Mutations in a nanobody modelled against an HMA domain-containing protein

The binder covered an exposed β-strand, with the neighbouring sheet, loops and helix, of an HMA domain-containing protein from an unclassified Imperialibacter. This surface mixed acidic side chains with hydrophobic patches. All structures and effects were computed, and none was confirmed by experiment.

Target sequence, possibly one domain of the protein: MNSTVTNEVLVFKTNIRYKKDVSKIMPLLESDNRVMEWNVDQMDVDNVLRIASGGLHPTEVITMIQTAGYFCEELPD

Starting nanobody: QVQLVESGGGLVQPGGSLRLSCVDSRSISRFSIANWYRQAPGKERELVAALGRDGSTNYADSVKGRFTISRDNAKNTVYLQMRDLKPEDTAVYYCNLESLFNPEGSPWGQGTQVTVSS

Predicted starting complex, target first:
């Protein structure tokens, strides 16, 4: 099957602020095979979550993060 | 944005061991390619060890069998375990991460000094 699916970078504003917050979302991101890389910019006022993925829709990420108890909104800019 | 902080260096006798650490002080990242470089005074910076996205490792011939690169995802930390240290290992050691978010690699940090003297 075609393996040329380009990774997409998804960017979100969150309130994932502290190490304990990242610890709660980490297993969710790590367990999804579509997630190639991710980071949380803890120094940014928006606590930006970046995800490099293949085939992961922004609404799926928003649902995942909100279910863990955190704010999550797709950043258009 | 990646901002790296290296630590764990120091003064050690030949044959000794040190473990260097590298953390991103600004963010938490997964699946990065990690590299350790070193630079002795008056010499060019050289690659010492690399840890690939798939877990594969590569080492400079001069350190093979003595140095081990590794990663602890829970601590968001990359390590360089150095054993059987020799005077020629004396240098400032730098880590560098490559990622899908920053394919040109991370900016250089201040590094951590390793001094091996008898």
């Amino acid at each position: 099957m075609n393996s040329t699916v380009t990774n997409e970078v998804l960017v979100f504003k969150t309130n994932i602020r502290y190490k304990k917050d990242v610890s709660k979302i980490m297993p969710l991101l790590e367990s999804d095979n579509r997630v190639m890389e991710w980071n949380v910019d803890q120094m940014d006022v928006d606590n930006v979550l970046r995800i490099a993925s293949g085939g992961l829709h922004p609404t799926e990420v928003i649902t995942m993060i909100q279910t863990a108890g955190y704010f999550c909104e797709e950043l258009p800019d | 944005q990646v901002q790296l902080v290296e630590s764990g260096g120091g003064l050690v006798q030949p044959g000794g061991s040190l473990r260097l650490s590298c953390v991103d002080s600004r963010s938490i990242s997964r699946f990065s390619i990690a590299n350790w470089y070193r630079q002795a005074p008056g010499k060019e910076r050289e690659l010492v060890a690399a840890l690939g996205r798939d877990g594969s490792t590569n080492y400079a011939d001069s350190v093979k069998g003595r140095f081990t690169i590794s990663r602890d995802n829970a601590k968001n930390t990359v390590y360089l375990q150095m054993r059987d240290l020799k005077p020629e290992d004396t240098a400032v050691y730098y880590c560098n991460l490559e990622s899908l978010f920053n394919p040109e690699g991370s900016p250089w940090g201040q590094g951590t000094q390793v001094t091996v003297s008898s």

Residues are numbered sequentially along each chain rather than by an antibody scheme. All mutations were in the binder, and each mutant was compared with the template, the best design up to that point.

1. F31L, S99G and G105S were combined. Phe31 in CDR1 had rested on target Met36 and Glu37; in CDR3, Ser99 had grazed Glu37 and Gly105 had no steady partner. The mutant was probably a worse binder. It could not be placed reliably on the target, and no single mutation could be blamed.

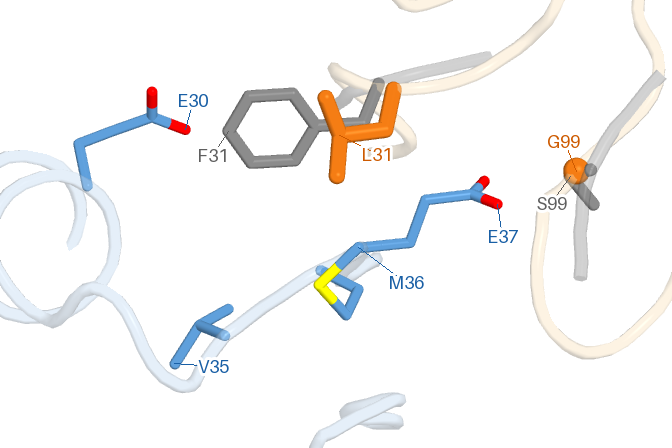
F31L and S99G overlaid on the template's pose near target Met36 and Glu37, with old side chains gray, new ones orange and target residues blue. Dashes in these pictures mark polar contacts in a single prediction; a bond that most other predictions lack is treated as absent in the text.

2. S29G and S32T altered CDR1 serines that both brushed target Glu37, with Ser29 also near Trp38 and Asn39. The mutant was predicted to perform on par with the template, which was retained. Gly29 remained peripheral, and Thr32 hydrogen-bonded to Glu37 without evident net benefit.

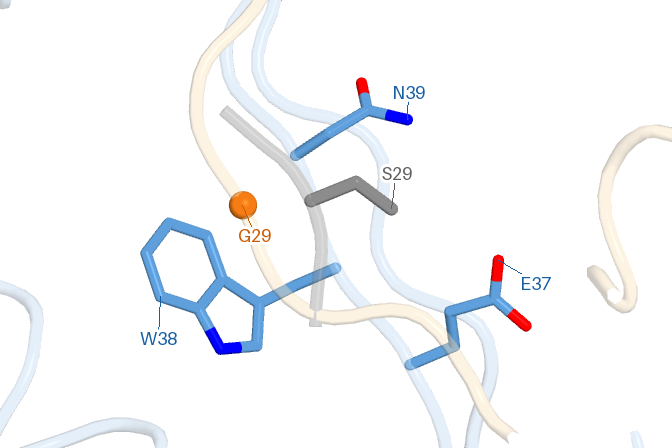
S29G beside target Glu37, Trp38 and Asn39.

3. L100D replaced a CDR3 leucine that lay against target Met36, Glu37 and Ala52 and formed a backbone hydrogen bond to Glu37. When it was introduced, predicted binding was weakened. No dependable pose emerged. Aspartate probably both removed hydrophobic contact and brought a negative charge close to Glu37.

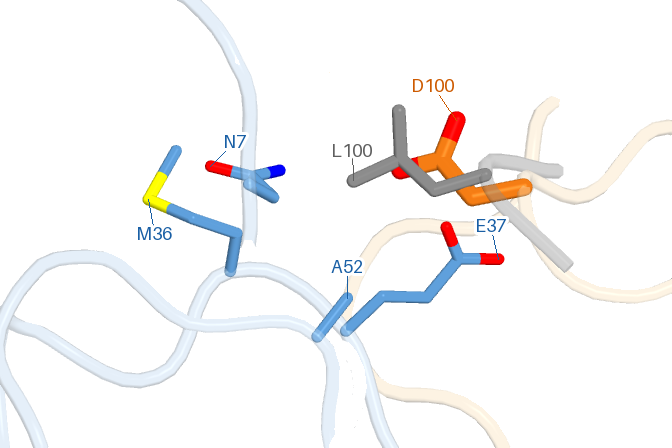
L100D near target Met36, Glu37 and Ala52.

4. S27P, S99G and L100P replaced Ser27, which skimmed target Asn39, Val40 and Gln42, together with Ser99 and Leu100 beside Glu37. Predicted affinity decreased, and the binding mode was uncertain. Proline restricts the backbone and lacks an amide hydrogen, so it may have disrupted the bond from position 100 to Glu37.

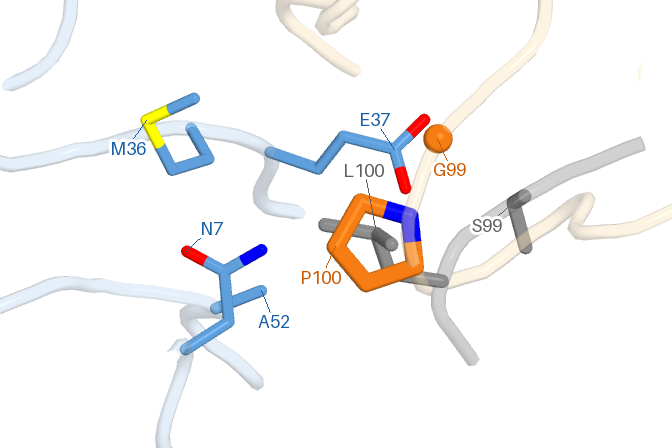
L100P and S99G near target Met36, Glu37 and Ala52.

5. R30G removed a CDR1 side chain that leaned on target Glu30 and formed a salt bridge with it. The binder was predicted to hold the target more firmly, and this mutant became the template. Gly30 made a main-chain hydrogen bond with target Trp38, while binder Ile28 gained contact with Lys19 and Ser29 with Asn39. Losing the long side chain apparently let the loop settle along the strand, outweighing the salt bridge.

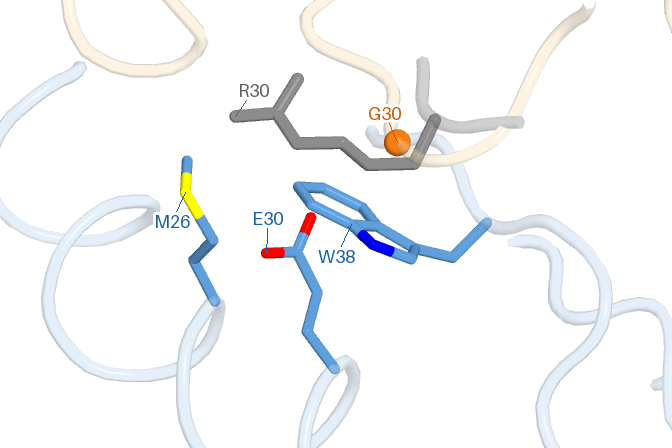
R30G beside target Met26, Glu30 and Trp38.

6. S29M and L100Q replaced Ser29, now against target Asn39, and Leu100, against Met36, Glu37 and Ala52. The mutant was probably a much worse binder and had no well-defined pose. Polar glutamine may have suited the leucine's site poorly even without a charge, although Met29 could also have contributed.

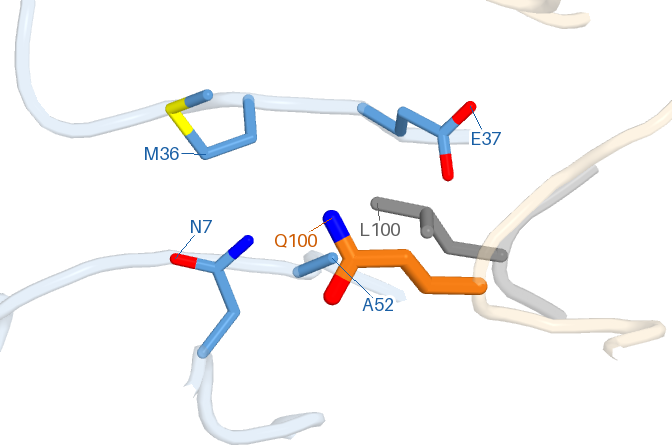
L100Q near target Met36, Glu37 and Ala52.

7. S29L alone enlarged the residue facing target Asn39. The mutant performed worse than the template in the prediction. Leu29 still met Asn39 and binder Phe31 gained contact with Trp38, but Arg26 no longer packed against target Asp41, nor Ile28 against Lys19. The extra bulk seemed to shift the beginning of CDR1.

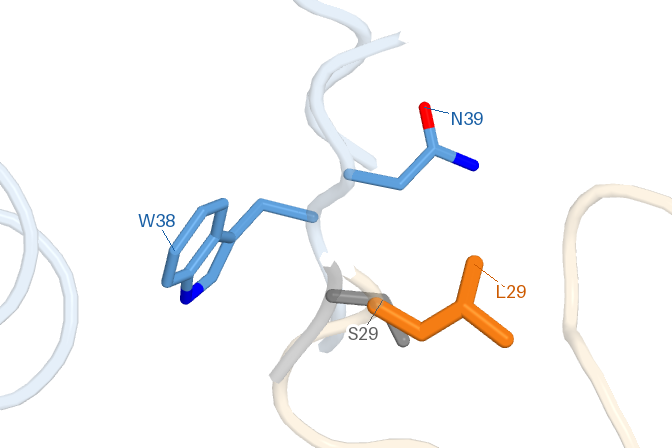
S29L beside target Trp38 and Asn39.

8. R26N, S29I and F101Y were combined. Arg26 had paired with target Asp41, touched Met43 and bonded to the Gln42 backbone, and Ser29 had met Asn39. Phe101 in CDR3 had nestled among target Val9, Glu37, Trp38, Asn39, Arg50, Ile51 and Ala52. Modelled binding was greatly weakened, leaving no reliable pose. The lost charge, the bulk at position 29 and the added hydroxyl were all plausible causes.

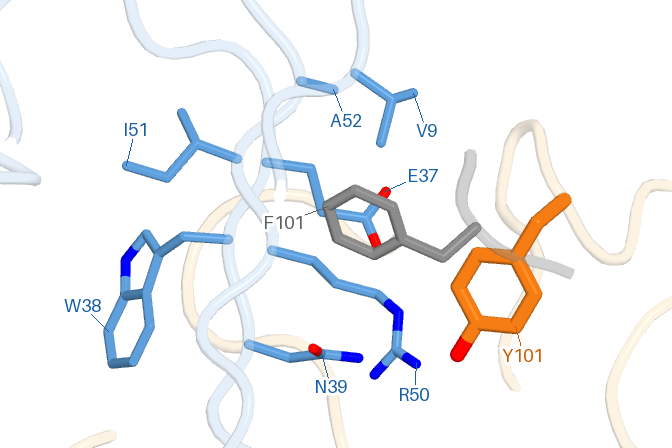
F101Y overlaid on the template's pose among target Val9, Trp38, Arg50 and Ala52.

9. R53A and L100E replaced Arg53 in CDR2, which formed a salt bridge with target Glu37, and Leu100, which bonded to and lay against the same glutamate. Predicted affinity fell sharply, and the complex was poorly defined. Removing a positive charge while adding a negative one probably made the binder repel Glu37.

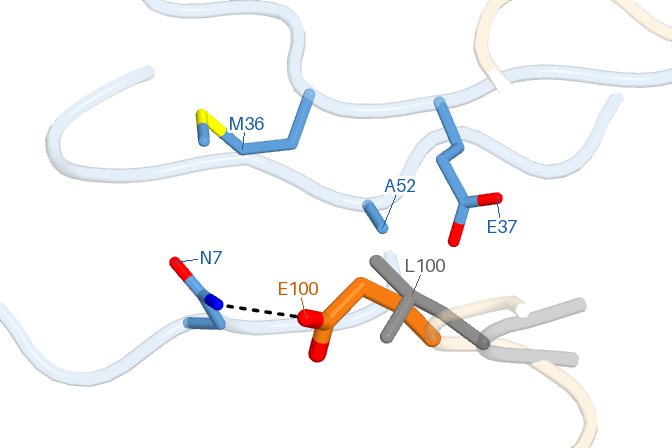
L100E near target Met36, Glu37 and Ala52.

10. S99T, L100K and F101T changed Ser99, hydrogen-bonded to target Glu37 in this template, and the hydrophobic pair covering the sheet around Ala52. The binder was expected to hold the target far less firmly, and no credible pose was found. Any attraction between lysine and Glu37 apparently failed to compensate for the lost hydrophobic surface.

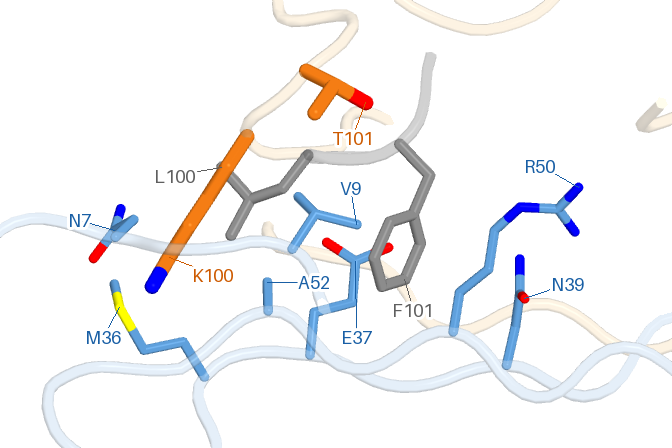
F101T and L100K overlaid on the template's pose near target Val9, Glu37 and Ala52.

11. G30S, F31L and S99A replaced Gly30, bonded to the target Trp38 backbone; Phe31, lying on target Glu30 and Met36; and Ser99, bonded to Glu37. The mutant was probably a far worse binder. Its placement was uncertain, so contacts could not explain the loss, though it shared F31L with mutant 1.

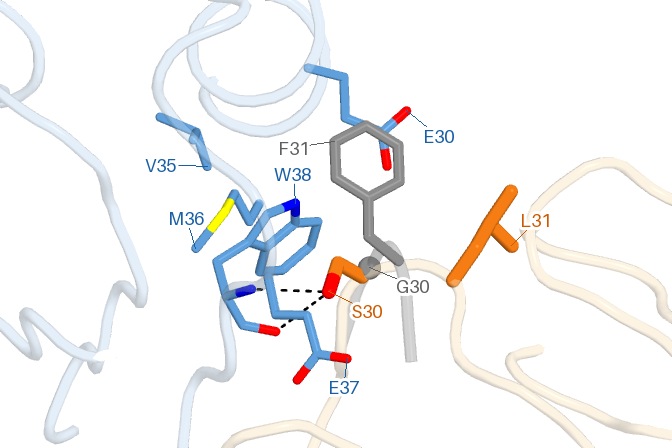
G30S and F31L near target Glu30, Met36 and Trp38.

12. S27I, I28T and F31R reshaped CDR1. Ser27 had only skirted target Val40, Asp41 and Gln42. Ile28 had touched Lys19, Val22, Trp38 and Gln42 and bonded to the Val40 backbone, while Phe31 had covered target Glu30 and Met36. The mutant was predicted to outperform the template and replaced it. Ile27 packed against Asn39 and Asp41, and Thr28 kept the Val40 bond while adding one to Gln42. Arg31 retained the phenylalanine's partners, formed a salt bridge with target Glu30 and bonded to the backbone of Glu30, Asp32 and Val35. Binder Ser32 gained contact with Glu37, although Arg26 lost its Gln42 bond. The added polar pairing probably helped, but no mutation was tested alone.

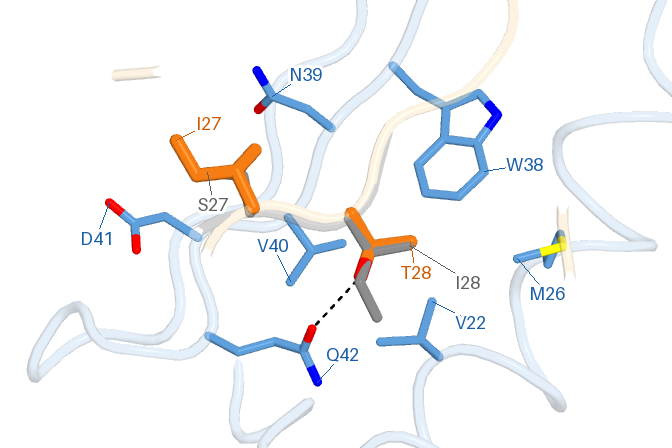
I28T and S27I beside target Val22, Asn39, Val40, Asp41 and Gln42.

13. G30F and R31K replaced the glycine paired with target Trp38 and the arginine anchored around target Glu30. When they were introduced, predicted binding was weakened. Phe30 kept the main-chain bond and touched Val22, Met26 and Trp38, but binder Thr28 lost contact with Val22 and Ser29 with Asn39. Lys31 lacked the salt bridge and bonded only to the Val35 backbone. The ring may have crowded the loop, and lysine seemed unable to reproduce arginine's spread of hydrogen bonds.

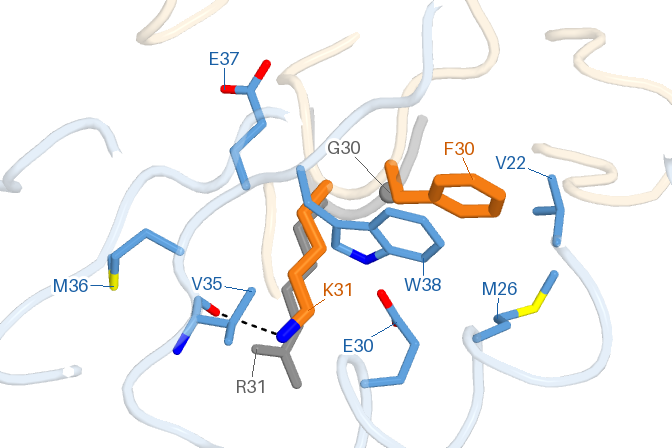
R31K and G30F near target Met26, Glu30, Val35 and Trp38.

14. S32T and S99G changed the serines at target Glu37, where Ser32 packed and Ser99 made a hydrogen bond. Predicted affinity increased, and the mutant became the template. Thr32 kept the packing, whereas Gly99 scarcely reached Glu37. Binder Phe101 gained a backbone hydrogen bond to Glu37 and Arg26 recovered its Gln42 bond, while Ser29 and Phe101 lost contact with Asn39. Both mutations had appeared in earlier mutants that brought no gain, so their value may have depended on the surrounding residues.

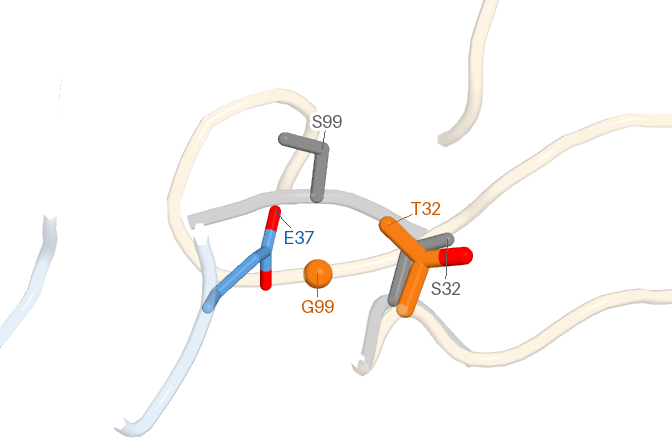
S32T and S99G beside target Glu37.

15. R53G and F101W replaced the arginine paired with target Glu37 and the phenylalanine seated among Val9, Trp38, Arg50, Ile51 and Ala52. The binder held the target less firmly in the model. Gly53 had no steady partner. Trp101 occupied the same site without the backbone bond to Glu37, and binder Leu100 no longer packed against Glu37 or Ala52. The lost salt bridge and the larger ring may both have contributed.

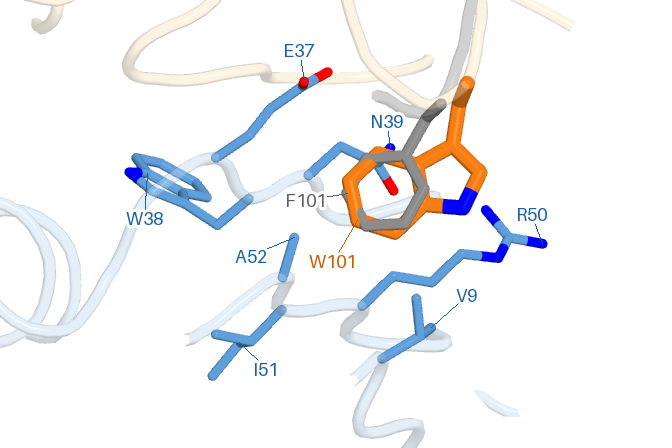
F101W among target Val9, Glu37, Trp38, Arg50 and Ala52.

16. T28N, G30T and R53Y replaced Thr28, bonded to target Val40 and Gln42; Gly30, bonded to Trp38; and Arg53, paired with Glu37. The mutant was probably a much worse binder. Asn28 made only glancing contacts, Thr30 bonded to target Glu30 instead, and Tyr53 found no steady partner. Binder Ile27 took over the Val40 bond, while Arg26 lost its Asp41 salt bridge and its hold on Gln42 and Met43. CDR1 appeared to have slipped out of register with the strand.

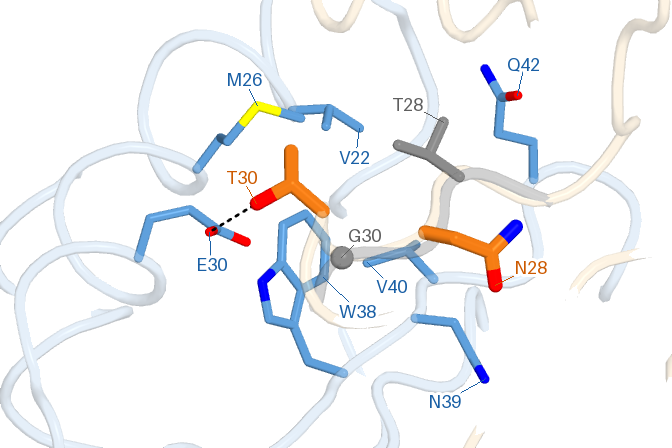
T28N and G30T near target Glu30, Trp38, Val40 and Gln42.

17. F101V alone exchanged the ring between target Val9, Trp38, Arg50, Ile51 and Ala52 for a small branched side chain. The mutant was predicted to perform worse than the template. Val101 merely brushed Asn39, and the backbone bond to Glu37 was gone. Valine was presumably too short to fill the site, so hydrophobicity alone did not suffice.

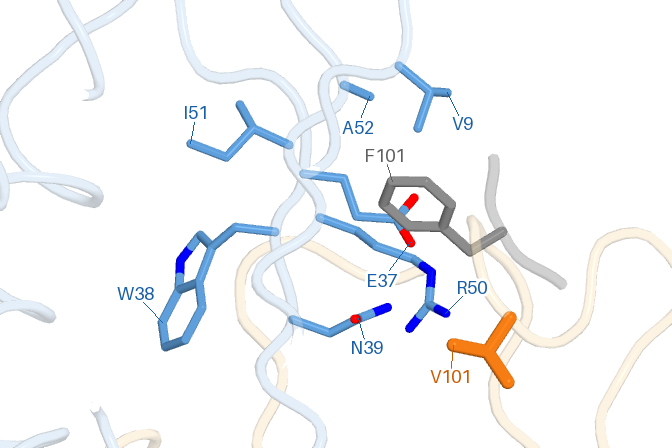
F101V near target Val9, Asn39, Arg50 and Ala52.

Mutant 14 was the best design overall, carrying S27I, I28T, R30G, F31R, S32T and S99G. It was predicted to bind far better than the starting nanobody, through a confidently modelled interface that also placed framework Asn73 against target Met26.

Final nanobody: QVQLVESGGGLVQPGGSLRLSCVDSRITSGRTIANWYRQAPGKERELVAALGRDGSTNYADSVKGRFTISRDNAKNTVYLQMRDLKPEDTAVYYCNLEGLFNPEGSPWGQGTQVTVSS

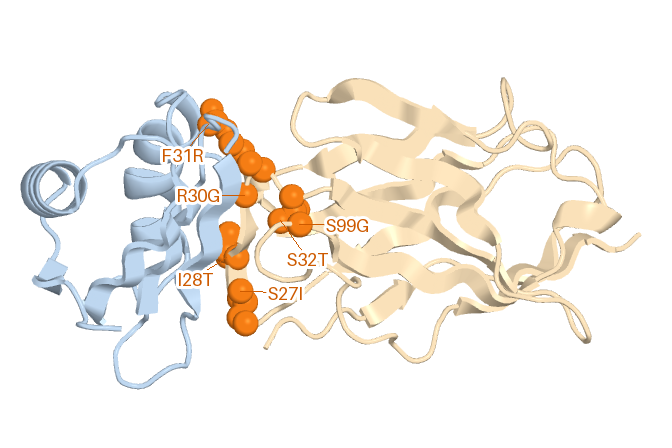
The final complex, with the target pale blue, the binder pale orange and side chains that differ from the start as orange spheres.

The predictions favored a binder whose CDR1 backbone paired with target Trp38, Val40 and Gln42. This went with glycine at position 30, a small residue at 29, and Ile27 and Thr28 alongside. They also favored arginines at binder positions 26, 31 and 53, facing target Asp41, Glu30 and Glu37 respectively, although these were changed only in combinations. In CDR3 they favored Leu100 against target Glu37 and Ala52, and Phe101 on the sheet around Val9 and Ala52, with Thr32 and Gly99 bordering Glu37. The changes to avoid, by the same predictions, were bulk at 29 or 30, charged or polar residues or proline at 100, and a smaller side chain at 101, where larger rings also brought no gain in the combinations tried.